# Substitutions in a minibinder against a DUF4402 protein

The target is a DUF4402 domain-containing protein from Flavobacteriaceae.

Target sequence: MTLKIVNSKRPFHTLKIFIAALLFGASYSYGQPSLPTRSIEVTATQALQFGTFALTGAAGGSVVVGYDGSRAATGSIAILGISPYAQPAIFEVKLLQGRNVHLDFSPTTTLQGSDGGSLILHIGPTEKGTNGAFFSTNNNREFTTLLRVGGTLDIPGNAIPGTYTGTFFITFNQE

Starting binder, 64 residues: SKKVKIKVSRKAEFLLIGGLSEKEVEELNKFIEENKDNLEAIAEYLNKLLPDEYVEVEEEDEAQ

Predicted structure:
């Protein structure tokens, strides 16, 4: 799933795109290189997946997936070694001008169970920090910066079995 | 507020299976390791452990 937002003003103010051509020395290119988009593009390329767990007792427990791909369970939760496997979410962030990006997101969202029930997902931390974190990218040329995002689930011992799904959002603010 | 603002969504998910003892989890993980390529066998094993739940194999293949 890909979401792109293009924010540009009128034409000549948009860009002297020959800068990209000059970077390539592209006198031999009959098609100009694809010009950079305006300011920021973000593509969500990987879902946040916690994997498969079993409840082993009435106390419940917690599951953490780190942005580094680590997974840990505590309490009466056991990790099962079947697919789908745990993975952090990944967002690809492209900046044309090497600007600072400020992250803004709700710390929680709700996951809905296939057989009823709901659970709270605690979003983050990301590899760039928690809500309110900043990062920057190189302004010499367009490039992709990855943002990996982990999360934490608190699962009560009476949670209804099933597949839990939901959606979370990250707002990227270019300054 | 901010000059440029992009809100991007992403899916989050997991599968919860109920009611296994720690010993049953150990045996299940061993069975899974021995039968990694046979999701149908794993689903059948789980259905025997969890008579009040129903486990199916999804049609979609794993990511490569």
């Amino acid at each position: 799933m890909t979401l792109k937002i293009v924010n540009s003003k009128r034409p000549f103010h948009t860009l002297k795109i020959f800068i990209a051509a000059l970077l390539f020395g592209a006198s031999y290119s009959y098609g100009q290189p694809s010009l950079p988009t305006r300011s920021i593009e973000v593509t969500a390329t990987q879902a946040l997946q916690f994997g498969t767990f079993a409840l082993t007792g009435a106390a419940g427990g917690s599951v953490v997936v780190g942005y580094d791909g680590s997974r840990a369970a505590t309490g009466s939760i056991a990790i099962l070694g079947i697919s789908p496997y745990a993975q952090p979410a990944i967002f690809e962030v492209k900046l044309l001008q090497g600007r600072n990006v400020h992250l803004d997101f709700s710390p929680t969202t709700t996951l809905q169970g296939s057989d009823g029930g709901s659970l709270i997902l605690h979003i983050g931390p990301t590899e760039k920090g928690t809500n309110g974190a900043f990062f920057s990218t190189n302004n010499n040329r367009e490039f992709t910066t990855l943002l990996r995002v982990g999360g934490t689930l608190d699962i009560p011992g009476n949670a209804i079995p099933g597949t839990y799904t939901g959606t979370f959002f990250i707002t990227f603010n270019q300054e | 507020s901010k000059k440029v603002k992009i809100k991007v969504s992403r899916k989050a998910e997991f599968l919860l299976i109920g009611g296994l003892s720690e010993k049953e989890v150990e045996e299940l993980n061993k069975f899974i390791e021995e039968n990694k390529d046979n999701l149908e066998a794993i689903a059948e094993y789980l259905n025997k452990l969890l008579p009040d739940e129903y486990v199916e194999v999804e049609e979609e293949d794993e990511a490569q």

Every structure and binding outcome here comes from prediction, and none has been measured.

1. We begin by changing binder Ala12 to Arg and Phe14 to Tyr. Ala12 touches target Leu48 and Phe168, while Phe14 sits among target Phe50, Leu111, Leu119, Leu153, Ile155 and Tyr164. Set against the starting sequence, this variant is a weaker predicted binder, and we discard it. No reliable binding arrangement emerges. These greasy surroundings may resist polar groups, but we cannot separate the two substitutions.

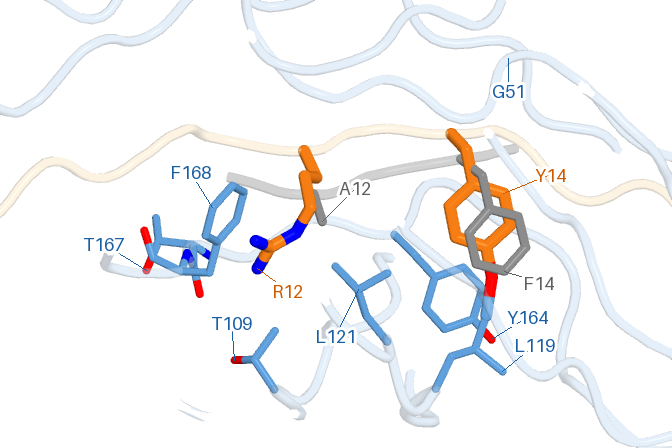
Ala12 to Arg and Phe14 to Tyr, with old side chains gray, new ones orange, and target residues, including Tyr164 and Phe168, blue. Only one of the repeated predictions is pictured each time, with dashes for its possible hydrogen bonds; only those that persist from model to model count as bonds in the text.

2. Next come Ser9 to Arg, beside target Phe169, and Ala12 to Val, beside target Leu48 and Phe168. Predicted engagement likely remains steady, so the parent sequence, our best so far, stays. Arg9 adds target Thr167, and Val12 reaches target Phe50, Leu111 and Leu121. Hydrogen bonds lost elsewhere may offset this packing.

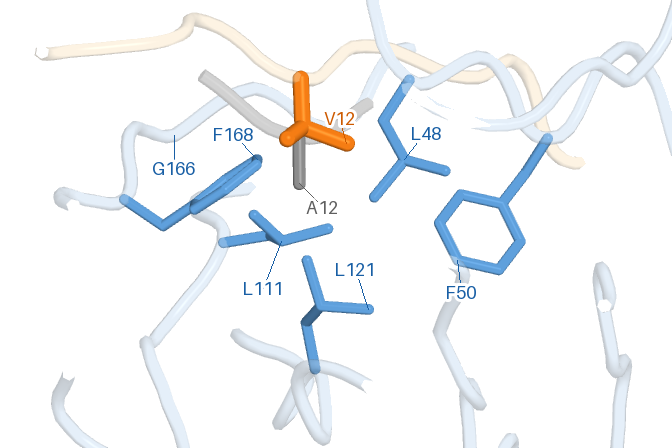
Ala12 to Val among target Leu48, Phe50, Leu111 and Phe168.

3. Now we change Phe14 to Leu, within the target's hydrophobic cluster around Phe50 and Leu153. The modelled interface is likely equal to that of the parent sequence, which we keep. Leucine retains those two contacts and adds target Phe53, suggesting that the aromatic ring is dispensable.

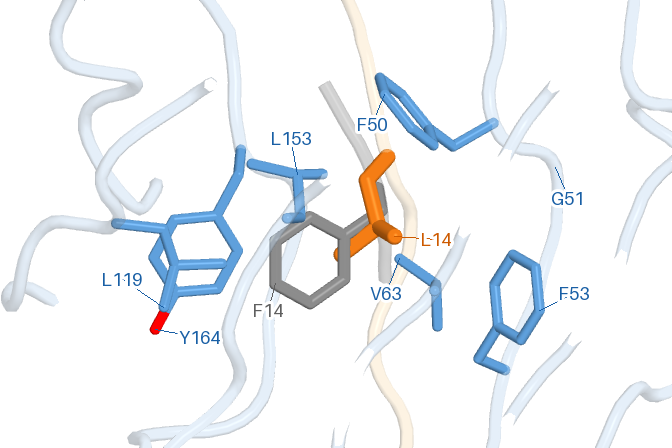
Phe14 to Leu near target Phe50, Phe53 and Leu153.

4. This design combines Arg10 to Tyr with Leu20 to Phe. Arg10 lies against target Phe91 and Phe168 and hydrogen-bonds to the backbone of target Gln46; Leu20 touches target Ala54. Predicted binding is impaired, and neither is kept. The complex is too uncertain to show which substitution is responsible.

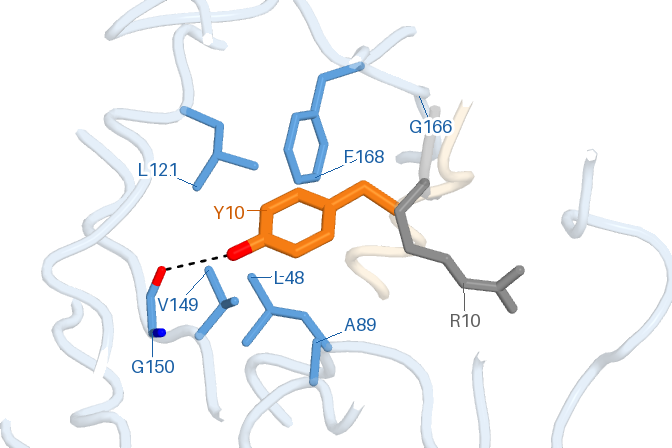
Arg10 to Tyr near target Leu48, Ala89 and Phe168.

5. We try Ala12 to His with Phe14 to Tyr, where the old residues face target Leu48, Phe168 and the Phe50 cluster. Compared with the parent sequence, the variant is expected to bind more weakly, so we drop it. It cannot be placed reliably on the target. Added bulk and polarity are plausible causes, at either position.

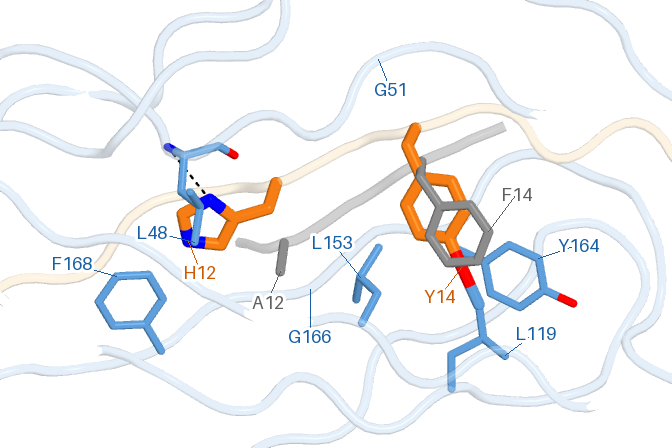
Ala12 to His and Phe14 to Tyr near target Leu48, Tyr164 and Phe168.

6. Changing Phe14 to Ala removes the ring from that same cluster. Predicted engagement likely intensifies, and this becomes the parent sequence. The binder shifts: Ala14 keeps its backbone bond to target Tyr164, gains one to target Gln49 and touches target Phe53, while binder Leu15 reaches target Ile5 and Pro84. A very small side chain may let the strand settle in a way that neither phenylalanine nor leucine allows.

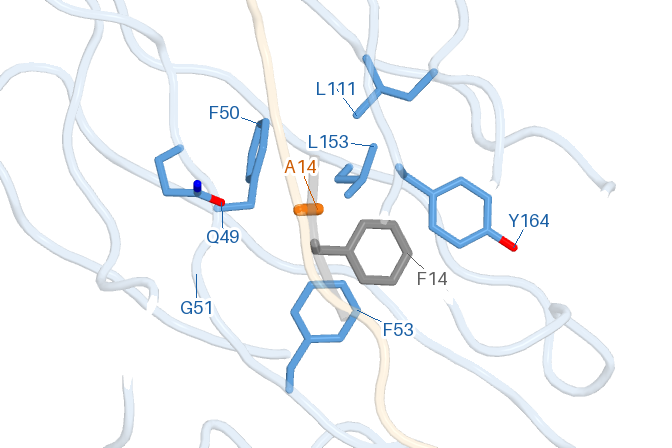
Phe14 to Ala near target Gln49, Phe53 and Tyr164.

7. Binder Glu13 pairs with the backbone of target Leu48 and Phe50 and hydrogen-bonds to target Gln49. We change Glu13 to Leu. The computed interface is likely worse than that of the parent sequence, so glutamate stays. Leucine preserves the pairing and touches Gln49, but cannot form the side-chain hydrogen bond, and binder Ala14 also loses its bond to Gln49. Those polar links probably matter.

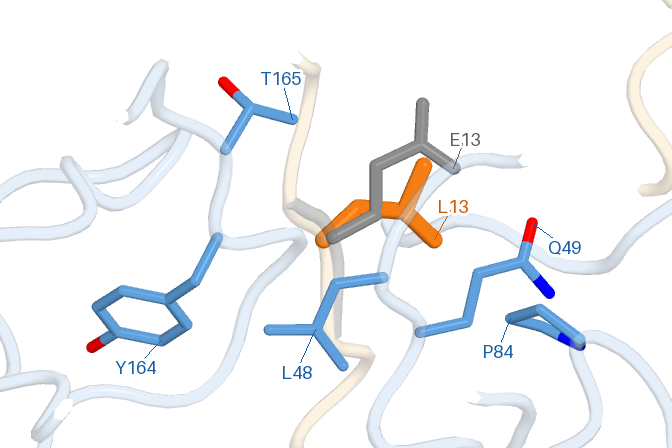
Glu13 to Leu near target Leu48 and Gln49.

8. Here we pair Val8 to Ile with Gly19 to Lys. Val8 contacts target Val42, Phe91 and Phe172, while Gly19 grazes target Leu55. Predicted binding is improved, and both carry forward. Ile8 keeps the same partners; Lys19 rests against Leu55 and hydrogen-bonds to the backbone of target Gly157. Fuller packing, the new bond or both could contribute.

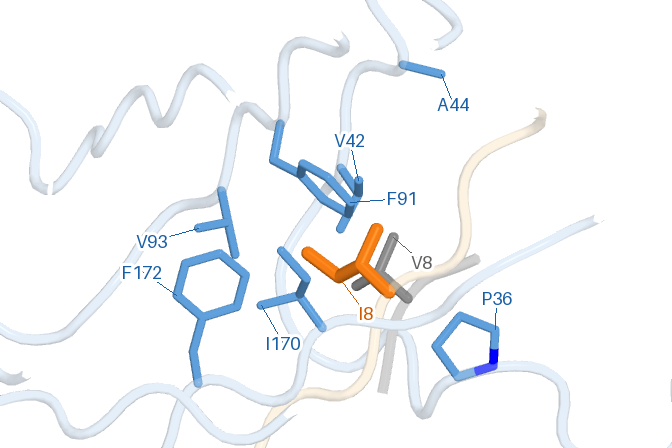
Val8 to Ile near target Val42, Phe91 and Phe172.

9. We turn to Leu16 to Tyr, where leucine contacts target Phe53, Ala54, Leu55, Ala159, Pro161 and Tyr164. This variant is a stronger predicted binder than the parent sequence and replaces it. Tyrosine retains those neighbours and adds target Ile160. Its broad ring probably covers this nonpolar patch more fully.

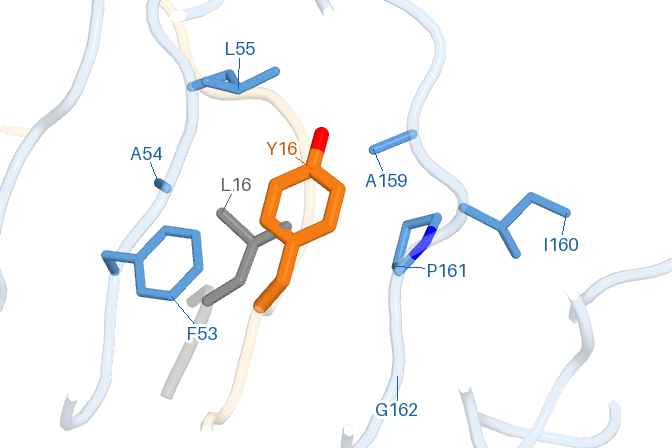
Leu16 to Tyr near target Phe53, Ile160 and Pro161.

10. Glu58 to Val alters a residue in the binder's second strand with no consistent target contact. Modelled engagement likely holds steady, and we keep glutamate. Val58 pairs with the backbone of target Thr2 and touches target Lys4, but these contacts bring no evident advantage.

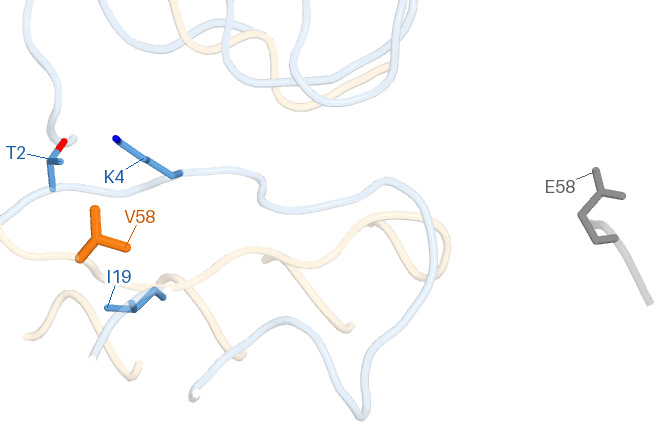
Glu58 to Val near target Thr2 and Lys4, with the old binder overlaid on the new pose.

11. Now take Ile8 to Lys with Ile17 to Phe. In the parent sequence, Ile8 touches target Phe91, Val93 and Phe172, and Ile17 touches target Ala54 and Leu80. The predicted interface is likely worse, so both are dropped. Lys8 bonds to the backbone of target Val42 but loses Val93 and Phe172, while Phe17 trades Ala54 for target Thr52. Either packing change could be costly.

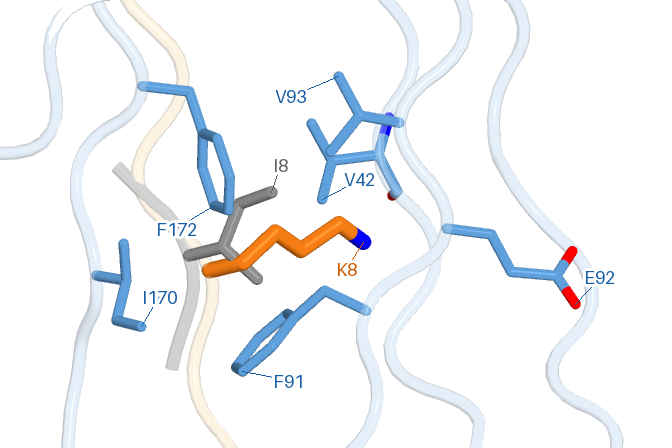
Ile8 to Lys near target Val42, Phe91 and Val93.

12. Ile8 to Glu puts an acid beside target Phe91, Val93 and Phe172. Predicted binding is preserved, and the parent sequence stands. Glutamate still touches Phe91 and Val93 and keeps the backbone bond to target Ile170. Apparently this position can tolerate a charge, so charge alone is a poor explanation for the previous design.

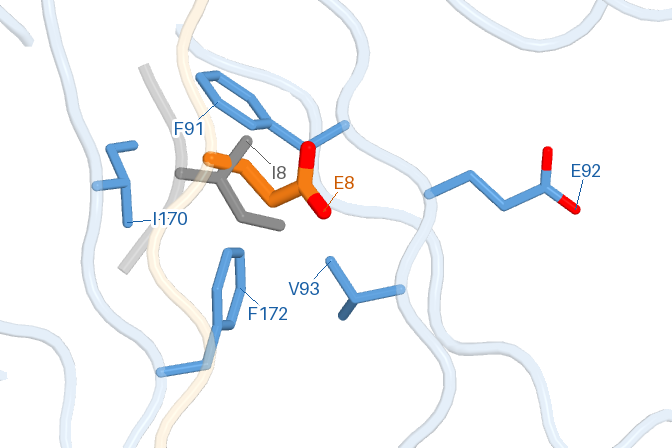
Ile8 to Glu near target Phe91, Val93 and Ile170.

13. We combine Ala12 to Arg with Lys19 to Pro. Ala12 pairs with target Gly166 and touches target Phe168; Lys19 bonds to target Gly157. Against the parent sequence, this is a far weaker predicted binder, and we discard it. The binder docks differently, with Arg12 against target Pro84 and Thr163, and Pro19 lacks the Gly157 bond. Arginine may not fit the original site, though proline could also distort the binder's loop.

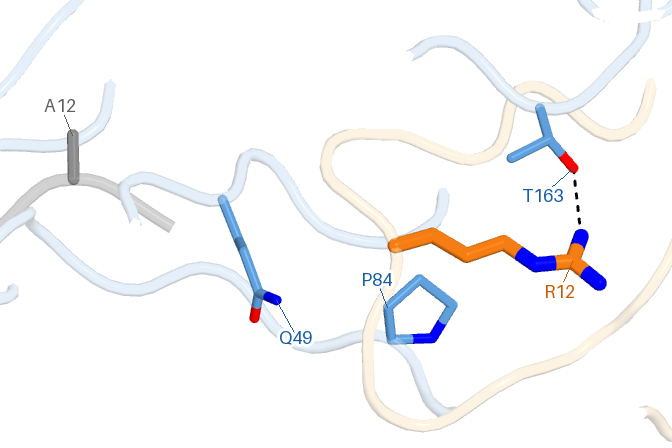
Ala12 to Arg near target Gln49, Pro84 and Thr163, with the old binder overlaid on the new pose.

14. Next are Gly18 to Phe and Tyr54 to Arg. Gly18 pairs with target Leu55, while Tyr54 only brushes target Ile5, Val6 and Ser8. Predicted engagement likely fades sharply, and neither is kept. Phe18 retains its backbone bond and touches target Pro161, Arg54 has no stable partner, and the binder's first strand loses target Val93 and Leu96. Perhaps the loop needs glycine's flexibility.

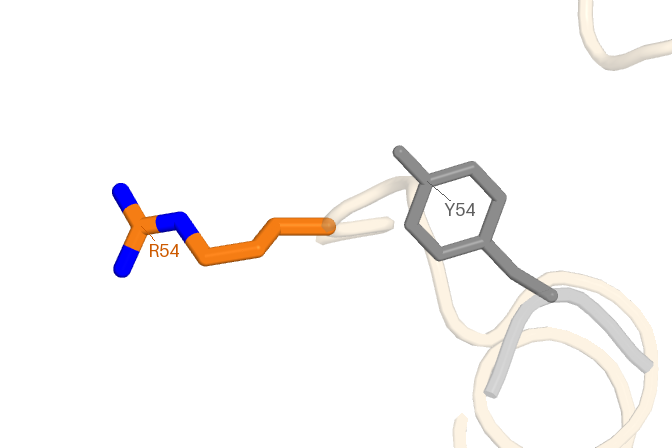
Tyr54 to Arg, with the old binder overlaid on the new pose and no target residue near enough to draw.

15. Tyr16 to Trp enlarges the ring lying against target Phe53, Leu55, Ile160 and Pro161. The modelled interface is likely worse than that of the parent sequence, so tyrosine stays. Tryptophan touches the same residues, leaving the decline unexplained by contacts.

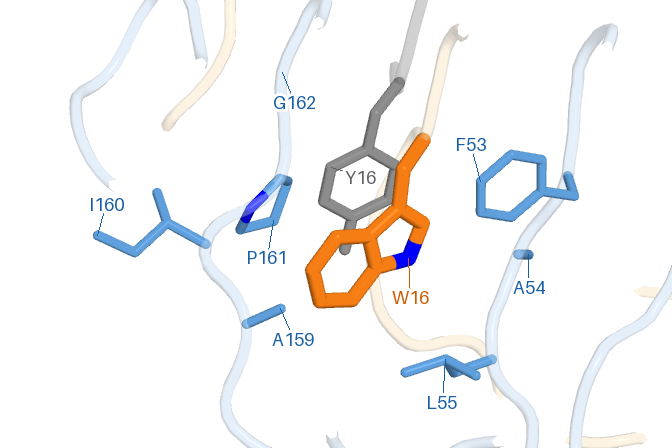
Tyr16 to Trp near target Phe53, Leu55 and Pro161.

16. On that same target patch, we change Tyr16 to Arg. Predicted binding is severely impaired, and we keep the parent sequence. There is no dependable structure to inspect, but a flexible, charged side chain probably suits this nonpolar surface poorly.

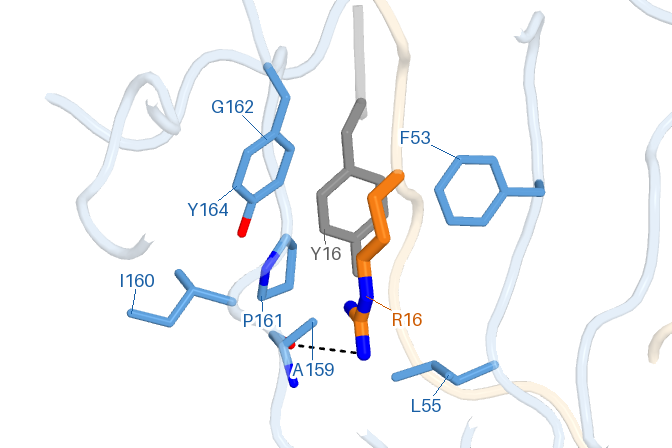
Tyr16 to Arg near target Phe53, Pro161 and Tyr164.

17. We try Tyr54 to Arg alone, where tyrosine skims target Ile5, Val6 and Ser8. The variant is predicted to bind about as well as the parent sequence, which stays. Arg54 touches target Val6 and Asn7 and pairs with their backbone. This points to Gly18 to Phe, alone or in combination, as the liability in design 14.

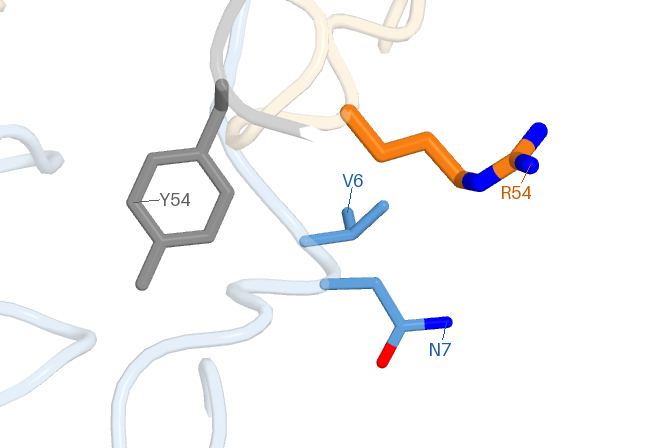
Tyr54 to Arg near target Val6 and Asn7, with the old binder overlaid on the new pose.

18. Val55 to Phe changes a second-strand residue with no lasting target contact. Predicted engagement likely intensifies, and we keep it. Phe55 meets target Ile5 and Asn7, while binder Leu39, Ile42 and Leu46 also close around Ile5. The ring may complete a hydrophobic seat for the target's N-terminal strand.

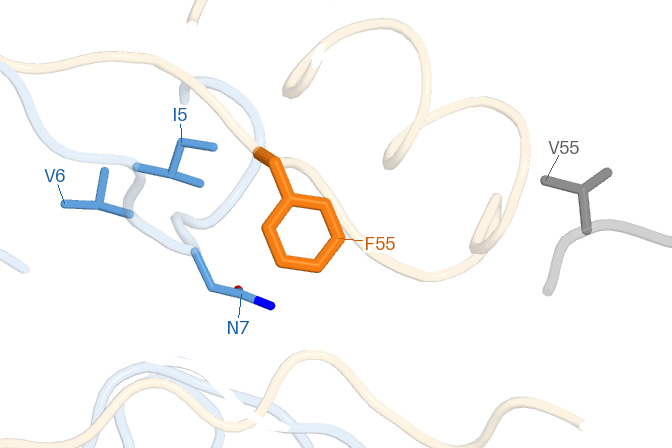
Val55 to Phe near target Ile5, Val6 and Asn7, with the old binder overlaid on the new pose.

Design 18 is the best overall, carrying Val8 to Ile, Phe14 to Ala, Leu16 to Tyr, Gly19 to Lys and Val55 to Phe. It is predicted to bind far better than the start, with a confidently modelled interface.

Final binder: SKKVKIKISRKAEALYIGKLSEKEVEELNKFIEENKDNLEAIAEYLNKLLPDEYFEVEEEDEAQ

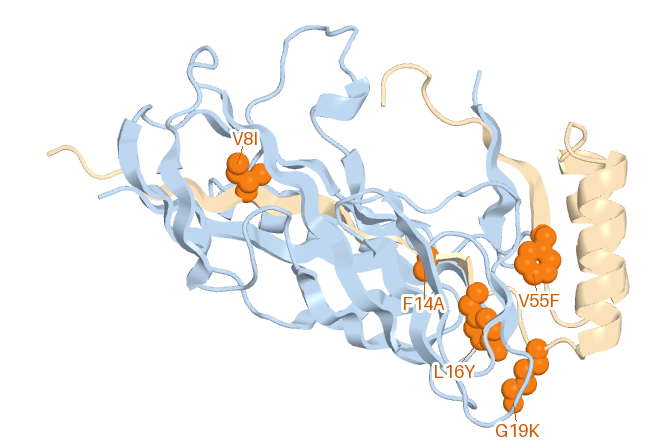
The final complex, with the target pale blue, the binder pale orange and the substituted side chains as orange spheres.

So what does this target want? The predictions favor a long binder strand, residues 4 to 16, pairing its backbone with target Gly162 to Gln174 on one side and Leu48 to Phe53 on the other. Along that binder strand, they favor a small residue at 12, hydrogen-bonding glutamate at 13, alanine at 14 and tyrosine at 16, while position 8 accepts isoleucine or glutamate. Beyond it, they favor glycine at 18 and phenylalanine at 55, which joins the binder's second helix around target Ile5. Lysine at 19 may help, but is never tested alone.

The predictions argue against leucine at binder position 13 and tryptophan or arginine at 16. More tentatively, because the evidence comes from paired substitutions, they also discourage large polar residues at 12, tyrosine at 14, bulk at 18 and proline at 19.